The binder covered a largely polar surface of a Myxococcota protein, the DNA-binding-domain-containing methylated-DNA-[protein]-cysteine S-methyltransferase. The site comprised a loop running into the start of a helix, together with a second patch farther along the chain. The binder was a 70-residue miniprotein with two helices.

Target: MTPLAHEIYRQLLRHIRANKHSITYAELAAAVSKKLPTHQRSTTFHAALGEVTAACRAAELPCLPAIVWSAAAHRPSSGYYSIAHPRARTEKSQLEAWEREHASVVRDTARFPPTL

Starting binder: SELEITFRIADELQFIKDVLANRIQALEKAGDDGGELKAAKKMFKEASKEQNKFAKLEEKLIKEAFRRNQ

Co-folded model of the target and the binder:
Amino acid sequence: MTPLAHEIYRQLLRHIRANKHSITYAELAAAVSKKLPTHQRSTTFHAALGEVTAACRAAELPCLPAIVWSAAAHRPSSGYYSIAHPRARTEKSQLEAWEREHASVVRDTARFPPTL
Amino acid sequence: SELEITFRIADELQFIKDVLANRIQALEKAGDDGGELKAAKKMFKEASKEQNKFAKLEEKLIKEAFRRNQ
């Protein structure tokens, strides 16, 4: 994973280890910005978040980025769904898939290693 | 701000690419392999090239903003 993706993973893991089960894209980008240049709207930020999603899937872990959502849209971005739930094509199926994945992240918090 | 303008331009380019992708799909579904399909694909490639240029500008501006806030 890129350095930006590693920092995103660290921040998300720190968040769920603190029993905080959701974070917005803006809040995540702000936390990461303390160490690395990024912005919630940038292509590289979302690409790096996608790297974390793919890495979790490859490691047979719940997709940790399921805890990240848009405050404006009240759901994860399309980029999340394209990687985590590519067969979920309707709004209903996407919300159901997201809810299941989020629950798995919360349930399996202890399974996430310090680094991927 | 300059950064906000770049994000707006990126949105416009993505909209153009989405329109072109739908047109390409419709032309392919209709069995069209002529000039309109070729032109639509070329325009999609040019839009992607412009989008890449603005992605690089975004990264430069983000790095500058980061430096100013250190």
């Amino acid at each position: 994973m890129t350095p930006l993706a590693h920092e995103i993973y660290r921040q998300l893991l720190r968040h769920i280890r603190a029993n905080k089960h959701s974070i917005t894209y803006a809040e995540l980008a702000a936390a990461v910005s303390k160490k690395l240049p990024t912005h919630q709207r940038s292509t590289t930020f979302h690409a790096a978040l996608g790297e974390v999603t793919a890495a979790c899937r490859a490691a047979e872990l719940p997709c940790l980025p399921a805890i990240v959502w848009s405050a404006a849209a009240h759901r994860p971005s399309s980029g999340y769904y394209s990687i985590a739930h590519p067969r979920a094509r309707t709004e209903k199926s996407q919300l159901e898939a997201w809810e299941r994945e989020h629950a798995s992240v919360v349930r399996d918090t202890a399974r996430f290693p310090p680094t991927l | 701000s300059e950064l906000e303008i770049t994000f707006r331009i990126a949105d416009e380019l993505q909209f153009i690419k989405d329109v072109l992708a739908n047109r390409i799909q419709a032309l392919e579904k209709a069995g069209d392999d002529g000039g309109e399909l070729k032109a639509a694909k070329k325009m999609f490639k040019e839009a992607s090239k412009e989008q890449n240029k603005f992605a690089k500008l975004e990264e430069k501006l983000i790095k500058e903003a980061f430096r100013r806030n250190q």

Every structure and binding outcome here was predicted from a model of the interface, and none was measured. All changes were made in the binder, each time to the best design so far, called the template.

The first design carried Phe7Leu, in helix 1, where the phenylalanine lay against target His39 and Arg41. Introduced into the template, it produced a predicted loss in binding. No reliable bound structure emerged; the smaller leucine may have covered those side chains less well in this setting.

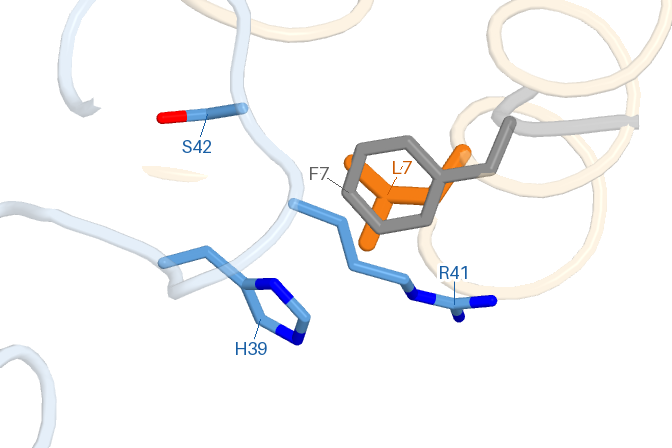
Phe7Leu beside target His39, Arg41 and Ser42, with the old side chain gray, the new one orange and target residues blue. Throughout, dashed lines are the polar contacts of just the one model drawn; the description keeps to bonds found in a majority of the models.

Phe7Gln+Phe66Val replaced the same ring and another in helix 2, which rested on target Lys35, Leu36 and Pro37. This variant was predicted to bind far less tightly than the template. Its placement was uncertain, possibly because two broad packing surfaces had gone at once.

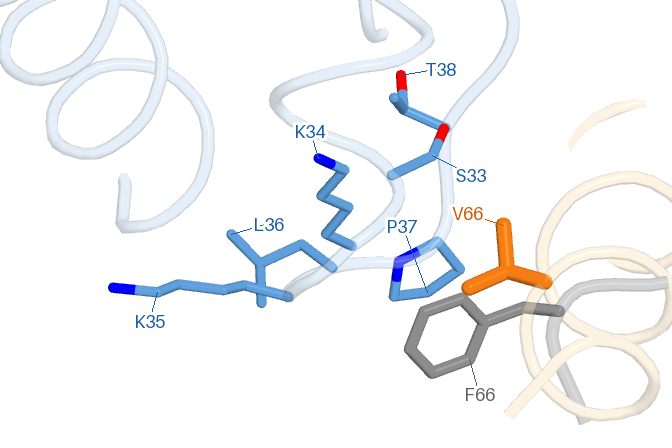
Phe66Val, overlaid on the earlier pose, near target Lys35, Leu36 and Pro37.

Phe66His altered only the ring on target Lys35, Leu36 and Pro37. The predicted outcome, relative to the template, was a gain. Histidine kept just the Pro37 contact, and binder Lys63 left that proline, but binder Ala55 now packed against target Thr43 and binder Glu58 hydrogen-bonded to its side chain and backbone. Helix 2 had apparently settled differently. This design became the template.

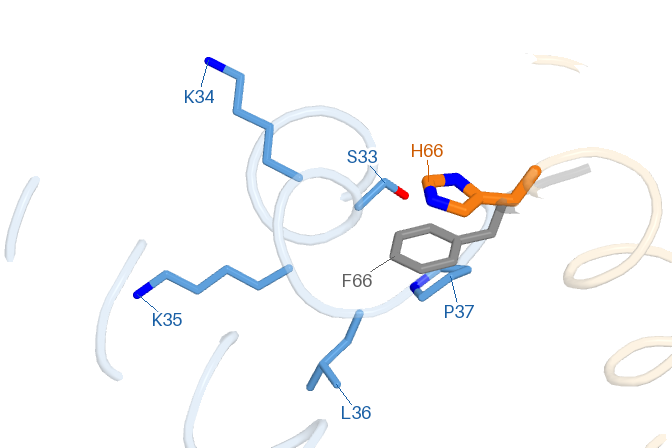
Phe66His near target Lys35, Leu36 and Pro37.

Gln25Phe replaced a helix 1 residue that hydrogen-bonded to target Arg89. It produced no net change in predicted binding and was set aside. The ring packed against the arginine, perhaps repaying the lost bond.

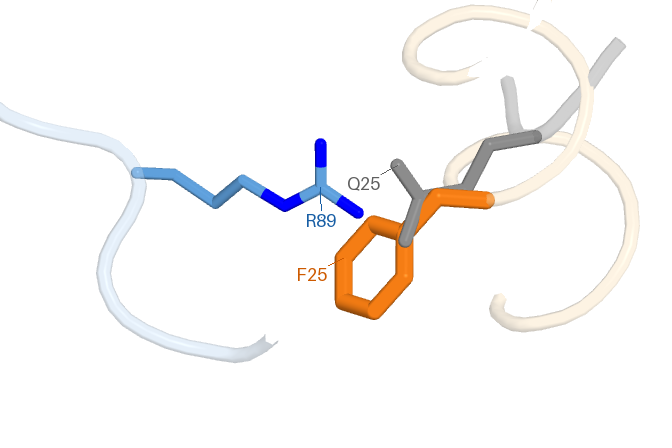
Gln25Phe beside target Arg89.

Gln25Glu+Glu59Ser changed that glutamine and a helix 2 glutamate, which hydrogen-bonded to target Ser42 and Thr44 and leaned on the latter. The variant was expected to bind far more weakly than the template. It had no dependable pose. Serine may have been too short to reach, though the two changes were not separated.

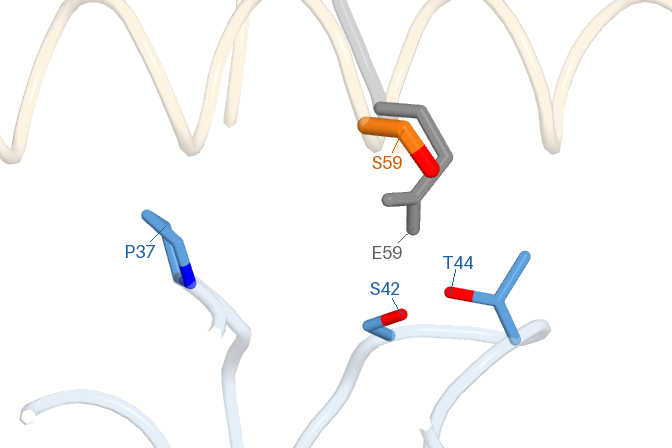
Glu59Ser near target Pro37, Ser42 and Thr44.

Ile5Thr+Phe7Leu+Asp11Glu altered helix 1, where Ile5 had no steady target contact, Phe7 lay on target His39 and Arg41, and Asp11 formed a salt bridge with that arginine. Against the template, the computed outcome was a large loss. No trustworthy complex emerged to show which change was responsible.

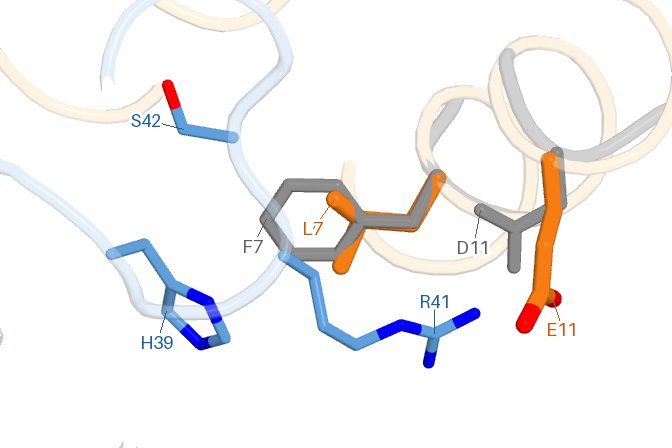
Phe7Leu and Asp11Glu, overlaid on the earlier pose, beside target His39, Arg41 and Ser42.

Glu59Lys reversed the charge of the residue bonded to target Ser42 and Thr44. It produced a large predicted loss, and the binder could not be placed with confidence. Lysine cannot accept hydrogen bonds from hydroxyl groups as a carboxylate does, which probably mattered.

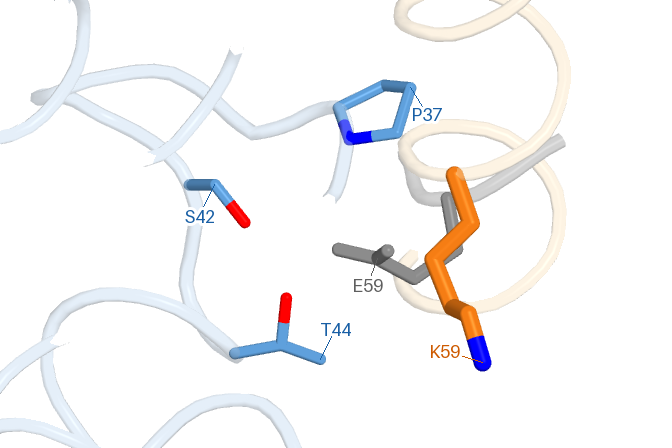
Glu59Lys near target Pro37, Ser42 and Thr44.

Arg8Phe+His66Leu replaced a helix 1 arginine that grazed target Arg41 and the histidine on target Pro37. The variant was predicted to bind much less tightly than the template. Its position was unresolved, leaving the cause open.

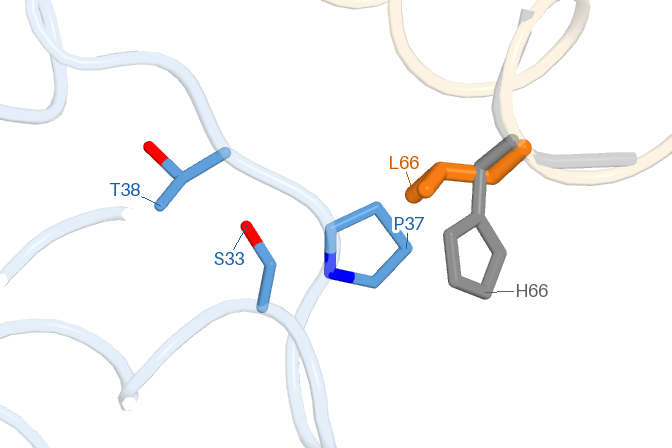
His66Leu, overlaid on the earlier pose, near target Ser33, Pro37 and Thr38.

In Asp18Gly+Asn22Lys+Glu58Gln, the two helix 1 residues had only brushed target Ser78 and Arg89, respectively, while Glu58 hydrogen-bonded to target Thr43. The predicted outcome was a draw, and the template stayed. Gly18 and Lys22 made no lasting contact, but Gln58 kept the bonds to the threonine's side chain and backbone, suggesting that these needed no charge.

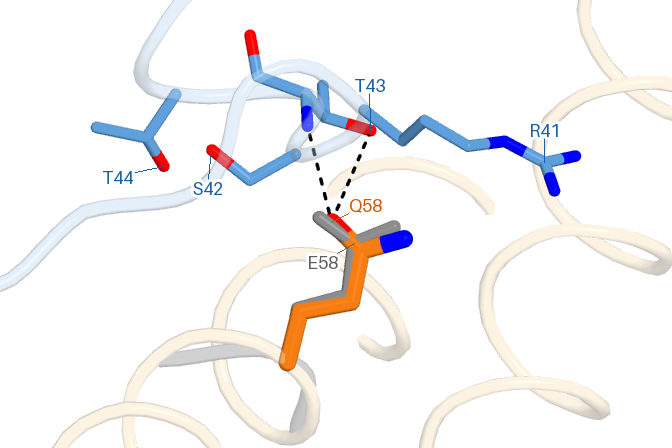
Glu58Gln near target Ser42, Thr43 and Thr44.

Phe7Trp enlarged the ring lying on target His39 and Arg41. It produced a large loss in predicted binding. No credible pose was found, perhaps because the indole was too bulky to fit against the loop.

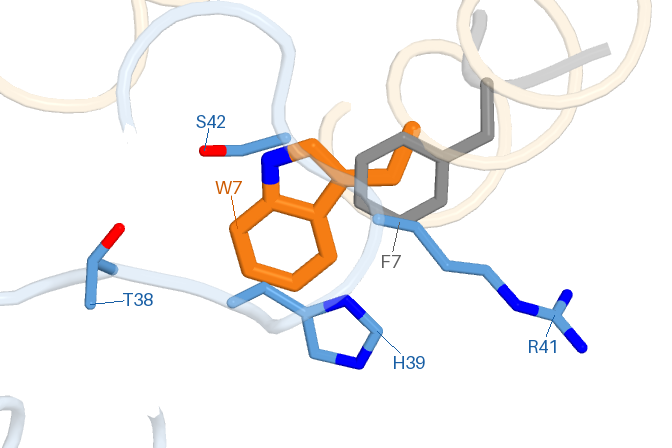
Phe7Trp beside target His39, Arg41 and Ser42.

Arg8Gly removed the side chain that grazed target Arg41. The variant was computed to bind far less tightly than the template and had no reliable pose. So light a contact hardly explained this; glycine's flexibility may have weakened helix 1.

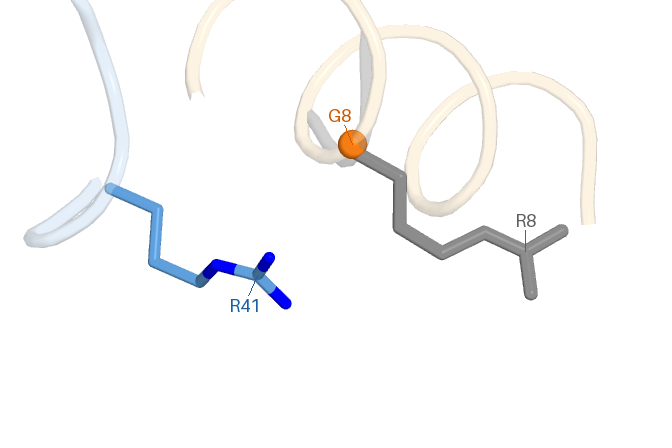
Arg8Gly, overlaid on the earlier pose, beside target Arg41.

Phe7Leu+Gln25Phe+Gln51Lys changed the ring on target His39 and Arg41, the glutamine bonded to target Arg89, and a helix 2 glutamine resting on target Thr43. The predicted outcome was a large gain, making this the template. Leu7 touched target His39, Arg41 and Ser42, Phe25 lay on Arg89, and Lys51 stayed on Thr43. Binder Asp18 and Asn22 gained hydrogen bonds to target Ser78 and Arg89, respectively. Phe7Leu alone had fared worse, Gln25Phe had been neutral, and Gln51Lys was never isolated, so the credit belonged to the combination.

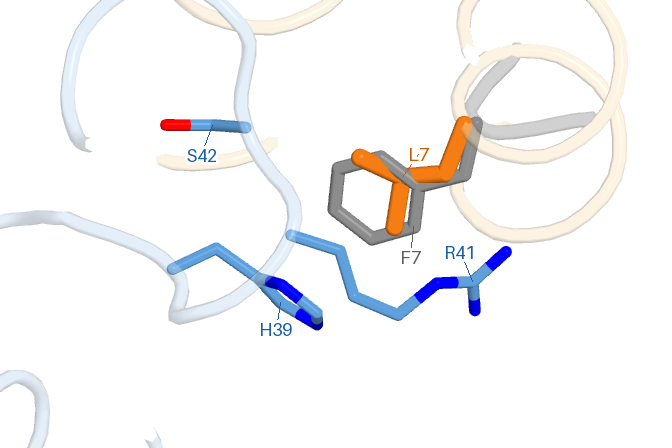
Phe7Leu beside target His39, Arg41 and Ser42.

Leu7His replaced the leucine packed against target His39, Arg41 and Ser42. It produced a large predicted loss, with no well-defined complex. A polar ring was probably a poor substitute for nonpolar packing there.

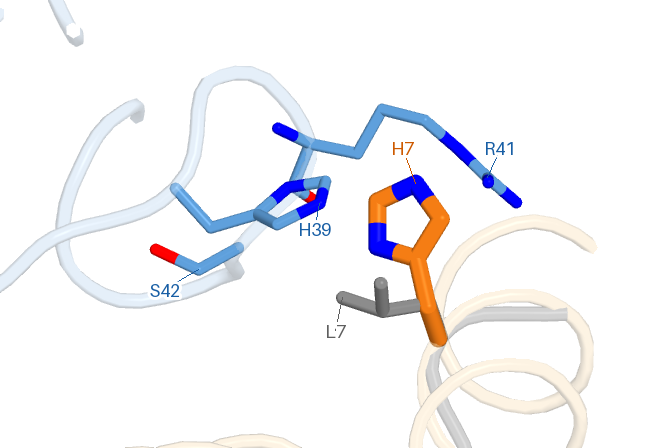
Leu7His, overlaid on the earlier pose, beside target His39, Arg41 and Ser42.

Ala21Asp changed a helix 1 residue with no steady target contact. The variant was predicted to bind more tightly than the template, and replaced it. Aspartate formed a salt bridge with target Arg89, likely helping by giving that positive charge a partner.

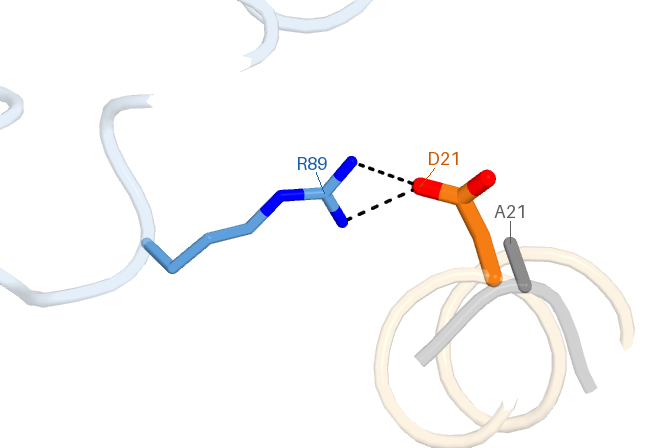
Ala21Asp beside target Arg89.

Asp11Glu+Lys63Leu lengthened the acid paired with target Arg41 and replaced a helix 2 lysine that had no stable contact. The computed outcome was a gain, and both changes were carried forward. Glu11 kept the salt bridge, while Leu63 packed against target Pro37. A better reach to the arginine, nonpolar cover for the proline, or both could have accounted for it.

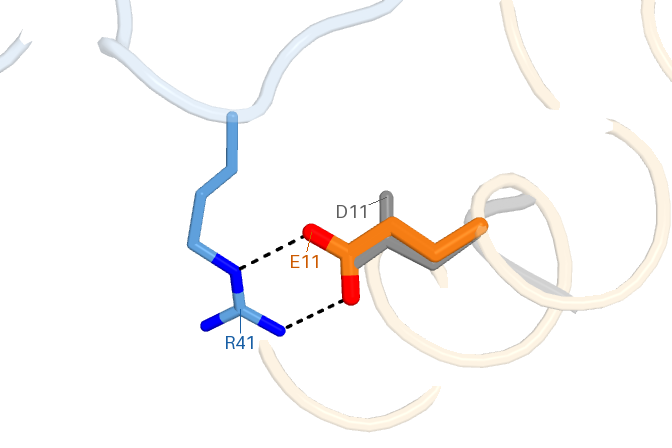
Asp11Glu beside target Arg41.

Leu3Met+Ala55Leu changed a helix 1 residue that skimmed target His39 and the alanine set against target Thr43. The pair produced a large predicted loss and no convincing pose. Leucine may have crowded the threonine, although the methionine could not be ruled out.

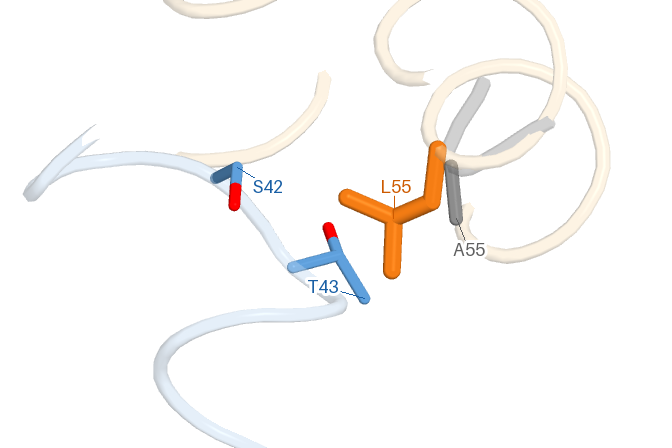
Ala55Leu, overlaid on the earlier pose, near target Ser42 and Thr43.

Phe25Tyr+Glu59Arg altered the ring now lying on target Arg87 and Arg89 and the glutamate bonded to and resting on target Thr44. The variant was expected to bind less tightly than the template. Tyr25 retained only Arg89 and Arg59 made no steady contact, although binder Glu58 gained packing on target Thr43. Either lost contact might have contributed, and the arginine's showing echoed that of lysine at position 59.

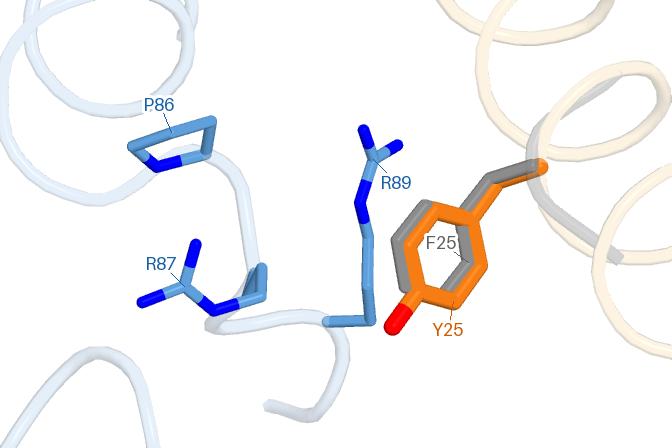
Phe25Tyr near target Pro86, Arg87 and Arg89.

His66Phe restored the original ring in place of the histidine on target Pro37. The predicted outcome was about even, so histidine stayed. Phenylalanine again reached target Lys35, Leu36 and Pro37, without evident benefit. Histidine's earlier advantage seemed to have depended on the rest of the interface.

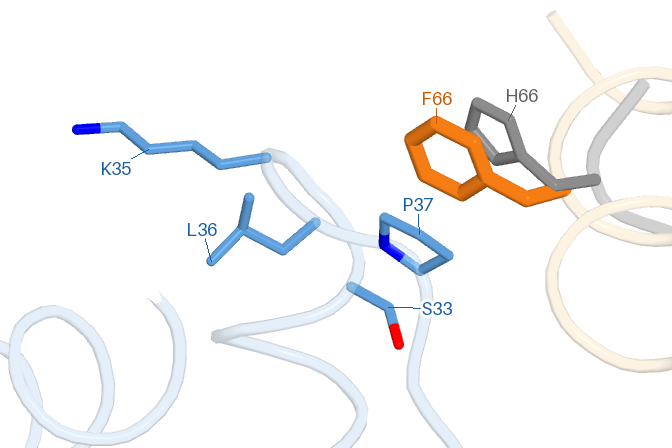
His66Phe near target Lys35, Leu36 and Pro37.

Arg8Ala shortened a side chain whose positive charge now sat close to target Arg41. It produced no net change in predicted binding and was not kept. Alanine removed the like-charge pairing and made only glancing contact. Its tolerance, on this later template, was consistent with glycine having harmed the helix itself.

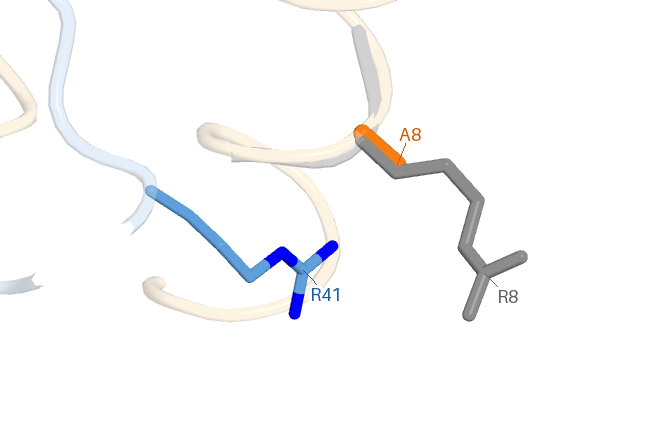
Arg8Ala beside target Arg41.

The best design overall therefore carried Phe7Leu+Asp11Glu+Ala21Asp+Gln25Phe+Gln51Lys+Lys63Leu+Phe66His. Its interface was modelled with confidence, and it was predicted to bind far better than the starting binder.

Best design: SELEITLRIAEELQFIKDVLDNRIFALEKAGDDGGELKAAKKMFKEASKEKNKFAKLEEKLILEAHRRNQ

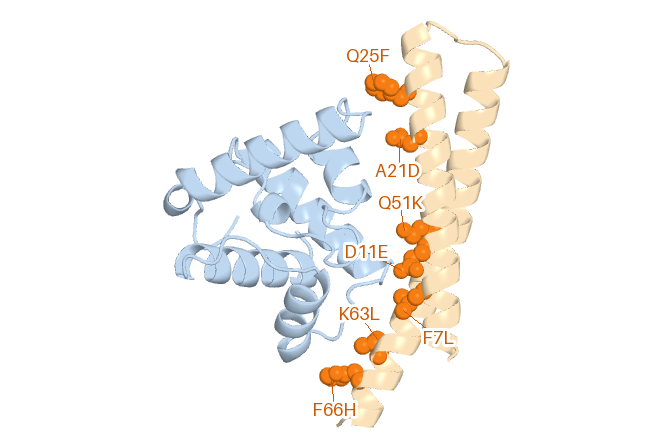
The whole final complex, with the target pale blue, the binder pale orange and side chains differing from the start as orange spheres.

On helix 1, the predictions favored surrounding the target's arginines with acids and nonpolar packing. Target Arg41 paired with binder Glu4 and Glu11, while binder Leu7 covered it along with His39 and Ser42. Leucine served there only in combination with other changes, and tryptophan and histidine fared badly. Target Arg89 took a salt bridge from binder Asp21, a hydrogen bond from Asn22 and packing from Phe25. Binder Asp18 bonded to target Ser78.

On helix 2, they favored hydrogen-bonding partners for the threonines: glutamate or glutamine at binder position 58 for target Thr43, and glutamate at 59 for target Thr44. Binder Lys51 and the small Ala55 also rested on Thr43. Target Pro37 was covered by binder Ile62, Leu63 and a ring at 66, either histidine or phenylalanine. The predictions argued against glycine at binder position 8 and a positive charge at 59, and, less firmly because other changes came with them, against serine at 59, a bulky residue at 55 and aliphatic side chains at 66.